The target is a bacterial dienelactone hydrolase domain-containing protein: MRLQTVASALLFAAAPIAMADNQLPSIGHETVIVPSGARRLKAFLWTPPRTGPFPAVLFNHGSGGADAAHTAGLPITEAAEKLAPLFLKHGYAFLYLFRRGQGLSADQGSFMQDILQREERTKGKDVRQHLQFSLLTTDHLDDVTSALSFLKTAPAIDARRIAIAGHSFGGQLTLLAAERDNTLRAAVAFAAGAGSWERSPELRKRLLTAVDNAKAPIMLVQAANDYSTAPSRALADELDRLHKPYLLKIYPPVGQTPDNGHNFVYTGINQWENDVFRFLDEHLKH

The starting design is an 85-residue minibinder: GFSYELESDDDGSSFKLIVRDDDAGSGSDSSVVLSAEAKNEADLVDALYDLQKIAMASKYTDELMQVARSVAKEADVDVDIGDFY

Predicted structure:
């Protein structure tokens, strides 16, 4: 009888020079399994090349690709590999979850964009938008919650020093998770709701409620040329009204198009890195 | 870069869309990123959502999203490009 439900493989990155002070880690990740109900989600875990336990950040991807056969070179896996060195450099373990039906977890559910496209075709935009809200607040939030549970039990992780971050749809999940889990030390939402804020009154109400109830300090981050900065501004106004800890950063335009601005988390790292890690360090290292 | 051709029939009720990678060699069928014949507006919207999925899986995400937005504007169709992007 084989027990194959636990990622017990110690993938030591074969980095014999990992202790060089002037070089960022180029150590590969460990691929781990995050149980989410009956699902077996894949995630990438990077840990600093020293003895733990470490503070950790869970990163929530946006609406990215579904094709498991093309996972190498997909924007979703490239995003993980681009972001991880930054977190390692600042002393954080980094977990990048592939949610159901997406990336390395494409075999663990239907791709959300296929579900939404089919619903719109058969039942119209209002029903599609409500389904998208339901998937956000149930299915994908459950996956995020499962990844947080994984981190809290991982031997290398200090369960008292976990933060959450995310981009776009994953930024919305980040805020919802911060409401649900009062043990989180910080939340960083990049471009959360920028594409959907204007079209979804139920999303607006739900995200405002999330920041009302969240106990973690919240950082809201956008580029000025994103689709809309209204979500971060409105959420910051609500947090300010309630005298809750927050930081709002609206950076100068990145690139020339709204899509360039929306994706600045990956292409504008030099603008946000110092501010975001100062915020994380304040709440995770003090 | 990327380009597109959008044609409609005399009634404006059906469409032909071709999206090409301009750097993949002129006149090559291998340059075609997407080819769709739409019998109605809903078929065209489906083709644009298919292009969005291609864009999300590509290192040229932003360029392909701009093509999708340009097609939607030219065809005057309502599509939620970037709604949860």
């Amino acid at each position: 009888m084989r027990l194959q439900t636990v990622a017990s493989a110690l993938l030591f990155a074969a980095a014999p020079i990992a202790m060089a002070d002037n070089q960022l880690p180029s150590i590969g990740h460990e691929t781990v399994i995050v149980p989410s109900g009956a699902r077996r989600l894949k995630a990438f875990l990077w840990t600093p090349p020293r003895t733990g336990p470490f503070p950790a950040v869970l990163f929530n991807h946006g609406s990215g690709g579904a094709d498991a056969a093309h996972t190498a070179g997909l924007p979703i896996t490239e995003a993980a590999e681009k972001l991880a060195p930054l977190f390692l450099k600042h002393g954080y373990a980094f977990l990048y979850l592939f949610r159901r039906g997406q990336g390395l977890s494409a075999d663990q559910g239907s791709f959300m964009q296929d579900i939404l496209q089919r619903e719109e075709r058969t039942k119209g935009k209002d029903v599609r938008q409500h389904l998208q809200f339901s998937l956000l607040t149930t299915d994908h939030l459950d996956d995020v919650t499962s990844a947080l549970s994984f981190l809290k039990t991982a031997p290398a992780i200090d369960a008292r020093r976990i933060a959450i971050a995310g981009h776009s749809f994953g930024g919305q999940l980040t805020l919802l998770a911060a409401e649900r889990d009062n043990t989180l030390r910080a939340a960083v939402a990049f471009a959360a709701g920028a594409g959907s804020w204007e079209r979804s009154p139920e999303l607006r109400k739900r995200l405002l409620t999330a920041v009302d109830n969240a106990k973690a300090p919240i950082m809201l981050v956008q580029a000025a040329n994103d689709y809309s900065t209204a979500p971060s501004r409105a959420l910051a106004d609500e947090l300010d009204r309630l005298h809750k800890p927050y930081l709002l950063k609206i950076y100068p335009p990145v690139g020339q198009t709204p899509d360039n601005g929306h994706n600045f988390v990956y292409t504008g790292i030099n603008q946000w890195e110092n501010d975001v890690f100062r915020f994380l360090d304040e709440h995770l290292k003090h | 870069g990327f380009s597109y051709e959008l044609e409609s029939d005399d009634d404006g009720s059906s469409f032909k869309l071709i999206v090409r990678d301009d750097d993949a060699g002129s006149g090559s069928d291998s340059s075609v990123v997407l080819s769709a014949e739409a019998k109605n507006e809903a078929d065209l919207v489906d083709a644009l959502y298919d292009l969005q999925k291609i864009a999300m899986a590509s290192k040229y995400t932003d360029e392909l999203m701009q093509v999708a937005r340009s097609v939607a504007k030219e065809a005057d169709v309502d599509v939620d490009i970037g709604d949860f992007y």

The site is largely helical, with a basic patch (target R121, K125, R128, R199), polar Q113 and Q117, and acidic D259 near Y227. The binder meets it with two helices and its C-terminal tail. Every structure and outcome here is computed, and none has been tested at the bench.

We begin with Q52N/Q66N. Binder Q52 grazes target Q113, and binder Q66 rests on target T257. Does shortening both strengthen or weaken the modelled complex? It weakens it greatly. N52 has no stable partner and N66 only brushes target T257 and D259. Lost reach may matter, though we cannot separate the swaps.

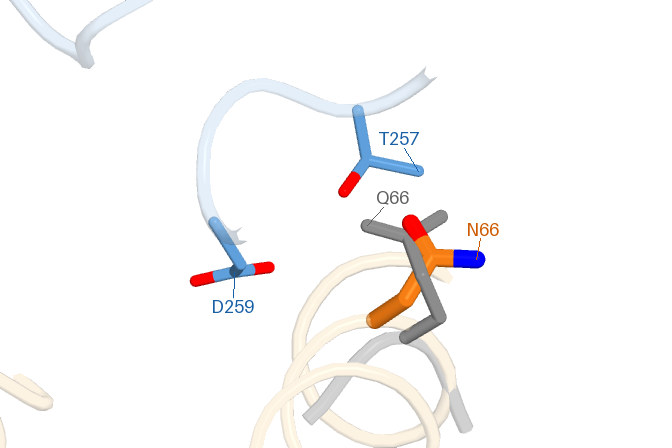
Q66N, with the old side chain gray, the new one orange, and target T257 and D259 blue. In every panel, a dashed line is a polar contact in that particular model; the description keeps to bonds found in a majority of the models.

Binder T61 lies lightly against target P75, and binder G82 against target G195 and Y227. Is T61S/G82A predicted to be better, worse or equivalent? Equivalent, so we keep the start. S61 hydrogen-bonds to target D259 and A82 meets Y227, but binder R69 loses its salt bridge to D259, so gains and losses may cancel.

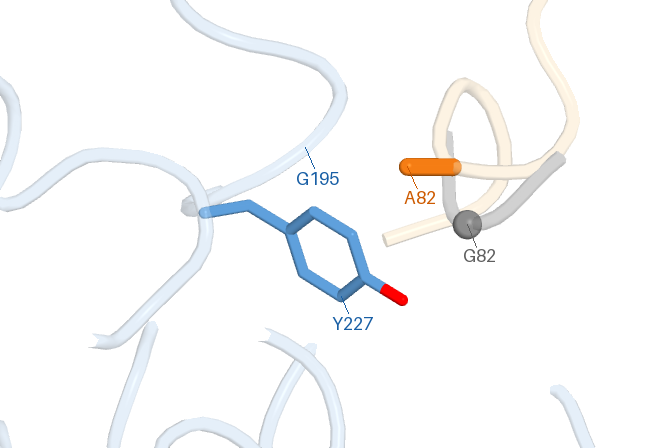
G82A beside target G195 and Y227.

Next comes K53E/D83E/F84L. Binder K53 pairs with target D114, while the tail's D83 and F84 make backbone hydrogen bonds to target S196 and S63. Is this variant predicted to bind more strongly? No, far more weakly, and it cannot be placed reliably. An acid facing D114 is one plausible cause.

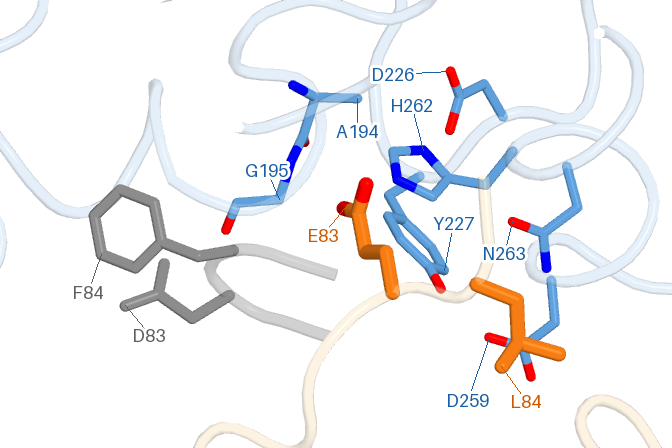
F84L and D83E laid onto the earlier pose, near target G195, Y227 and H262.

Binder S58, in the loop between the helices, skims target P75. Does S58I enhance computed binding? No, it reduces it sharply. Isoleucine still only skims P75, and binder D46 loses a hydrogen bond to target Q117. The local contacts do not explain so large a drop.

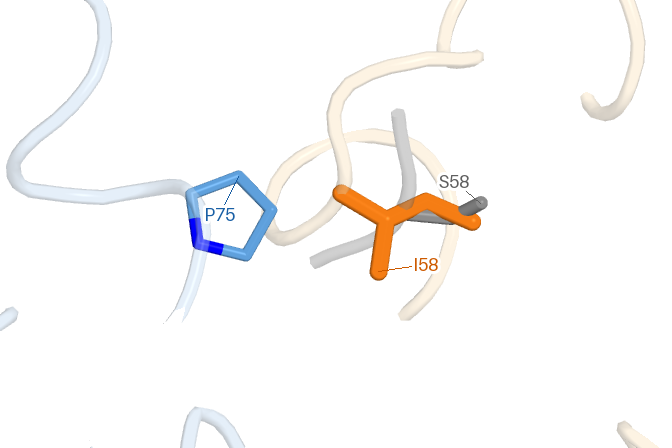
S58I beside target P75.

Now take D83E alone, where the aspartate bonds to the backbone of target S196 and leans on target R199. Gain, loss or wash? A predicted gain, and this becomes the best design so far. E83 forms a salt bridge with R199 and a backbone hydrogen bond to target Q132. The extra methylene probably brings the charge within reach, which also points to K53E or F84L in the earlier triple's loss.

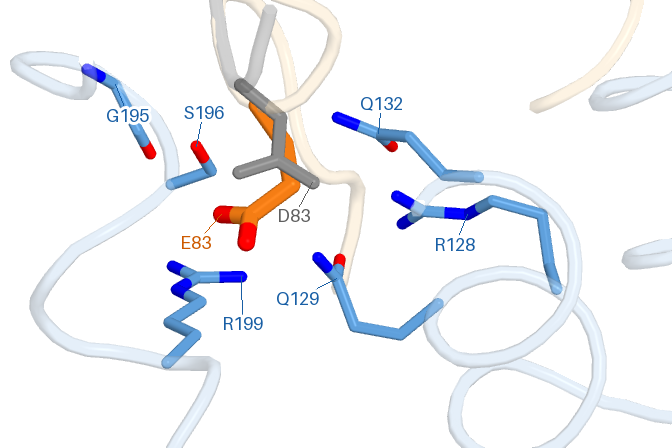
D83E among target R128, Q132, S196 and R199.

Binder D46 holds target Q117 and R121, binder D62 bonds to target N260 and N263, and binder Q66 brushes target T257. Is D46S/D62Y/Q66H expected to be a poorer binder than the best design so far? Yes, far poorer, with no dependable pose. Removing two well-connected aspartates is a likely reason.

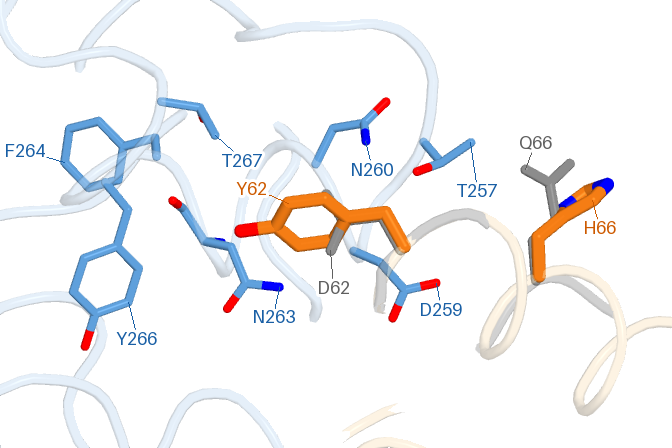
D62Y and Q66H laid onto the earlier pose, near target T257, D259, N260 and N263.

The next step, Q66N/D78K/D80E, revisits that lightly engaged glutamine and changes two tail aspartates that pair with target K125. Does it strengthen or weaken the predicted complex? It weakens it severely, leaving the placement uncertain. A lysine facing the basic patch may be repelled, although Q66N has also appeared in an earlier loss.

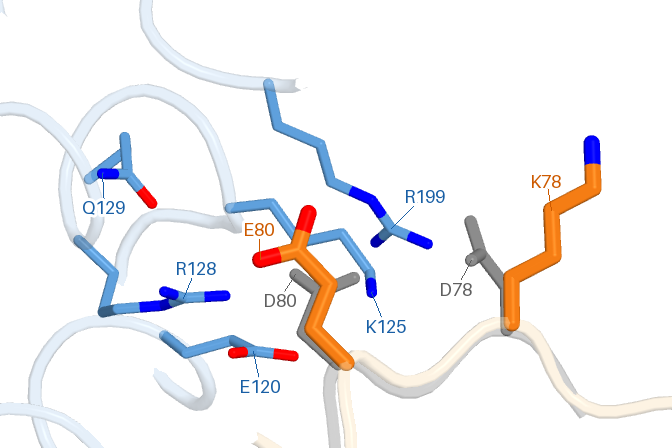
D80E and D78K laid onto the earlier pose, near target K125, R128 and R199.

Binder R69, on the second helix, forms a salt bridge with target D259. How does R69F rate: better, worse or equivalent? Much worse, by prediction. The ring settles against target Y227, but binder D62 now sits close to the like-charged D259. Aromatic packing apparently cannot replace a positive charge between these acids.

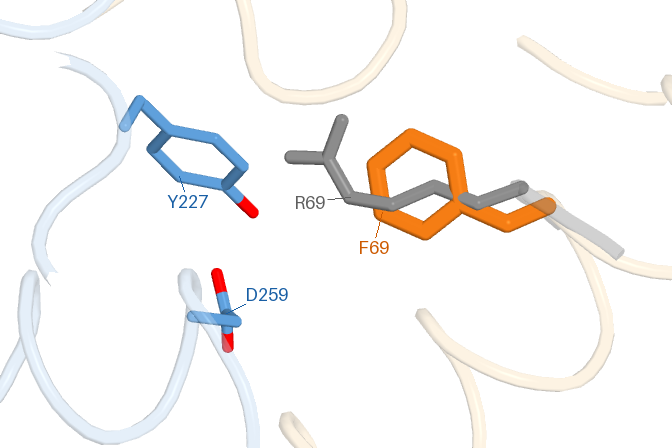
R69F with target Y227 and D259.

Binder D21, on the second strand, has no lasting contact with the target. Is D21N predicted to bind more strongly? No, it appears comparable and is set aside. The asparagine finds no partner either, which probably explains the indifference.

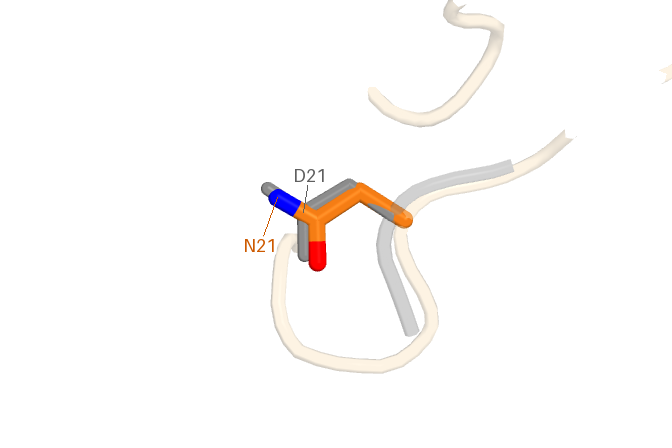
D21N, with no target residue close enough to draw.

Binder V45, on the first helix, just reaches target E120. Does V45T enhance modelled binding? No, binding is about the same, and valine stays. Threonine is similar in size and touches E120 just as faintly, so its hydroxyl seems to add little.

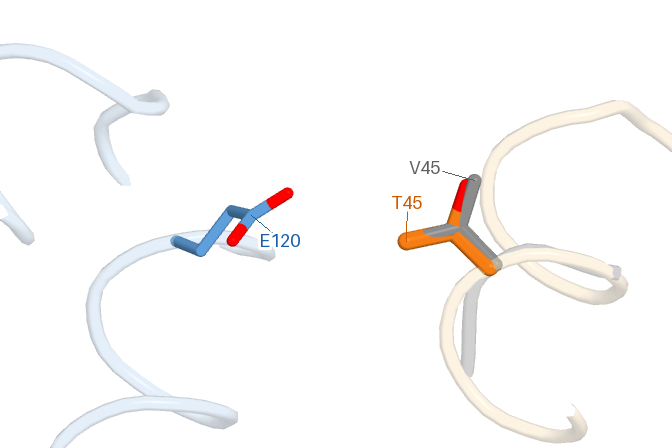
V45T beside target E120.

Binder D43 pairs with target R121, binder M56 rests on target G64, and binder K59 grazes target E78. Is D43Q/M56Q/K59I a gain, a loss or a wash? A large predicted loss, without a trustworthy pose. Giving up both a salt bridge and nonpolar packing could account for it.

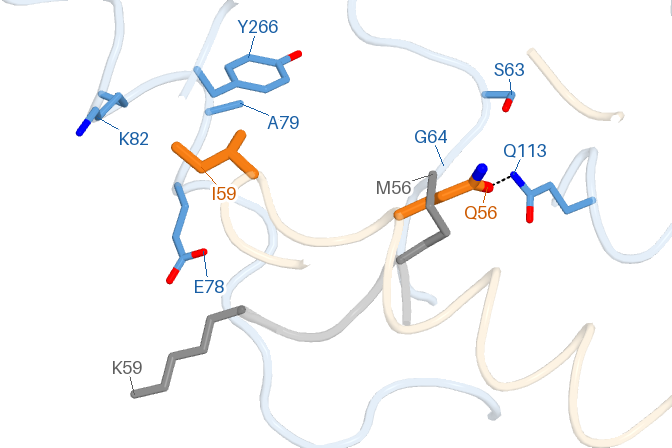
M56Q and K59I laid onto the earlier pose, near target G64, E78 and Q113.

Consider D21N/N40D/Q66E. Binder D21 is unengaged, while N40 and Q66 lightly touch the target at R121 and at T257 and D259, respectively. Is this variant a poorer binder? No, it is predicted to be better, and all three swaps carry forward. D40 might favor R121 electrostatically, but their contact stays faint, and E66 sits near the like-charged D259. The contacts leave this gain unexplained.

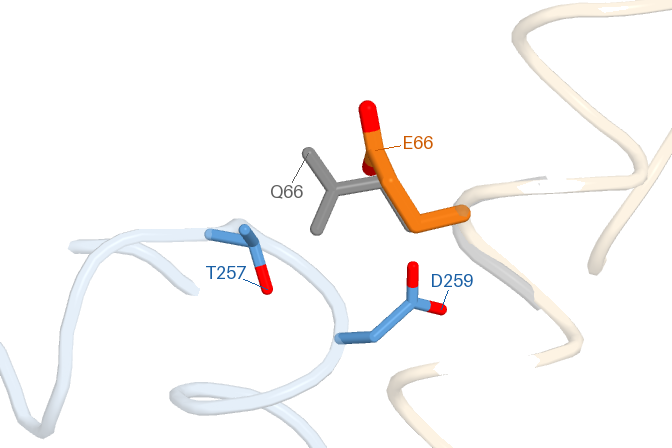
Q66E with target T257 and D259.

On this new background, binder V45 still grazes target E120. Does V45T now strengthen or weaken the computed complex? It does neither, and is again left out. The threonine remains at the edge of E120, apparently too peripheral to matter.

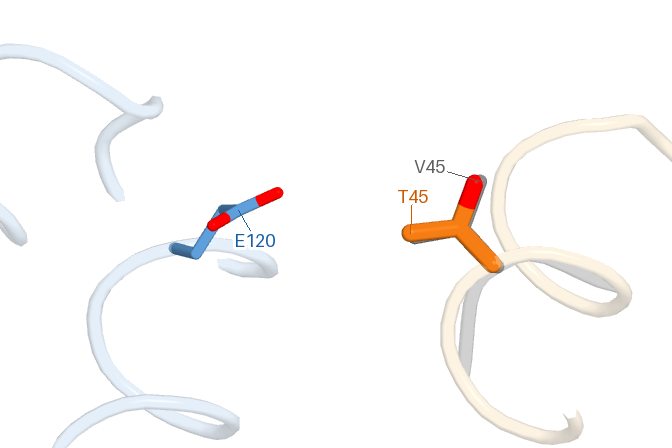
V45T and the neighboring target E120.

Binder A57 brushes target L74 and P75, binder D62 bonds to target N260 and N263, and binder F84 lies against target Q113, L116 and R128. Is A57S/D62N/F84W better, worse or equivalent? Worse, in the prediction. S57 remains loosely engaged, W84 adds contact with target Q117, and N62 keeps N263 but loses N260. That loss may outweigh the larger ring's packing, though no swap is isolated.

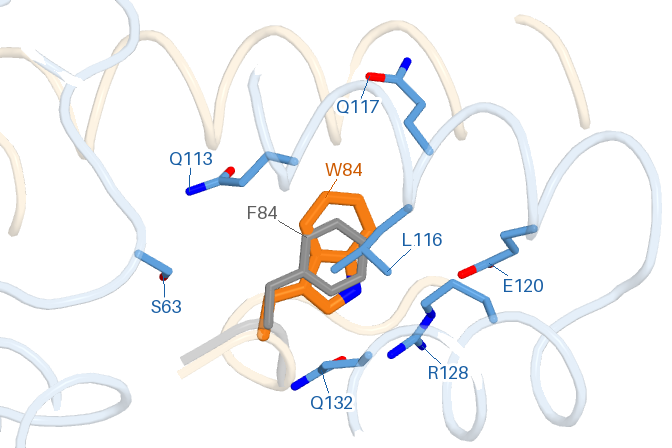
F84W among target Q113, L116, Q117 and R128.

Now try V45T/Q52I, where binder V45 skims target E120 and binder Q52 hydrogen-bonds to target Q113. Is it predicted to bind more strongly? Yes, and it becomes the best design so far. Neither new residue holds a steady contact. Instead the binder shifts, bringing its F2 and V33 onto target L74 and its Y49 to target K125. Since V45T alone was neutral, Q52I seems responsible, by itself or together with T45, perhaps by changing how the helix sits.

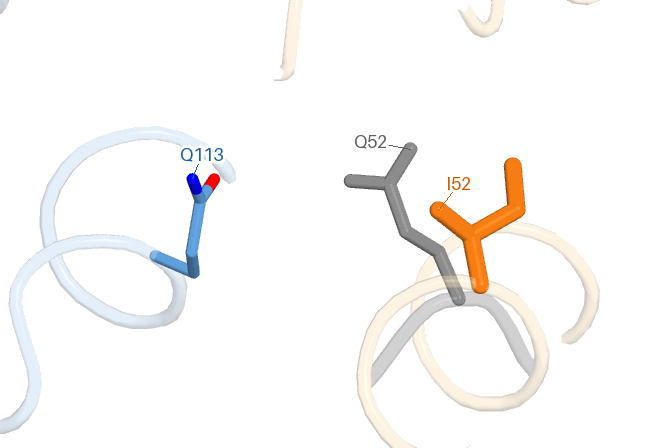
Q52I with target Q113.

Binder A42 nestles against target R121, and binder F84 against target Q113. Does A42Y/F84S enhance predicted binding? No, it reduces it drastically, and no reliable pose emerges. Tyrosine may crowd R121, or serine may leave the tail without the ring's support.

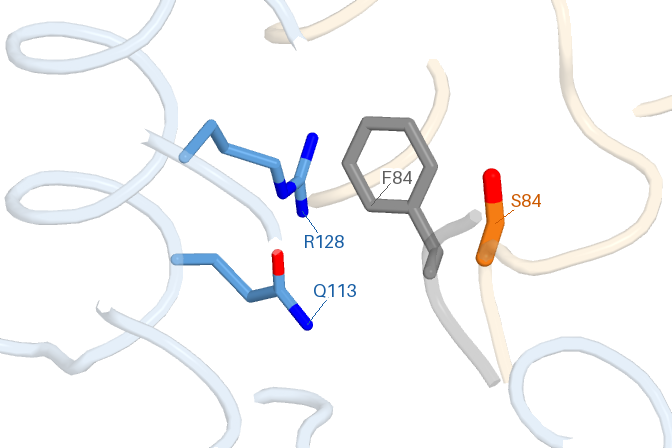
F84S laid onto the earlier pose, near target Q113 and R128.

D43S/F84M changes that same ring, along with a binder aspartate paired with target R121. Gain, loss or wash? A heavy predicted loss. M84 still contacts target Q113, but S43 has no partner, and the binder moves so that its F2 and V33 leave target L74. The missing salt bridge is a reasonable suspect, although the methionine may contribute.

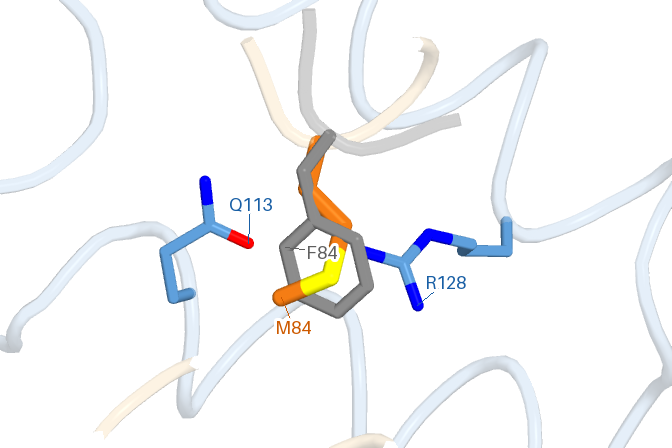
F84M with target Q113 and R128.

The best design overall carries D21N/N40D/V45T/Q52I/Q66E/D83E. Its interface is modelled with confidence, and it is predicted to bind far better than the start.

Here is its sequence: GFSYELESDDDGSSFKLIVRNDDAGSGSDSSVVLSAEAKDEADLTDALYDLIKIAMASKYTDELMEVARSVAKEADVDVDIGEFY

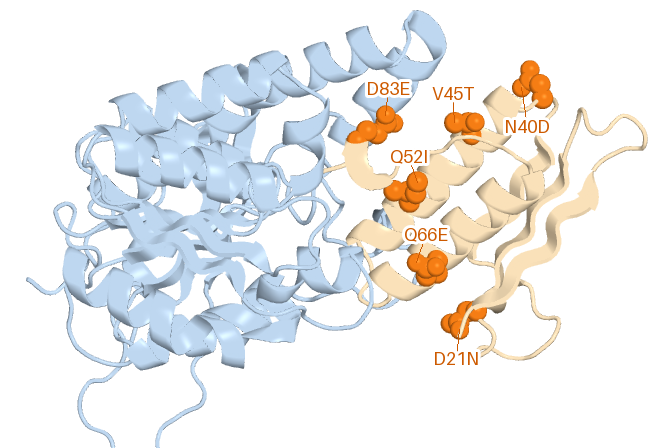
The final complex, with the target pale blue, the binder pale orange, and side chains that differ from the start as orange spheres.

So what does this target want? The predictions favor acids facing its basic patch: binder D43 and D46 at target R121, and binder D80 and E83 toward target K125, R128 and R199. Glutamate at 83 is the one swap that helps when tried alone. They also favor bases facing the target's acids, with binder R69 at D259 and, on less direct evidence, binder K53 at D114.

Around these charges, binder Y49, D50 and D62 supply hydrogen bonds to target E120, Q117 and N260. Binder F84 and Y85 provide aromatic packing, and nonpolar binder F2 and V33 cover target L74 in the pose that arrives with T45 and I52. The predictions argue against phenylalanine at binder position 69 and isoleucine at 58. Judging only from combined swaps, they also discourage removing or reversing the paired charges, enlarging binder A42, or replacing binder D62 or F84.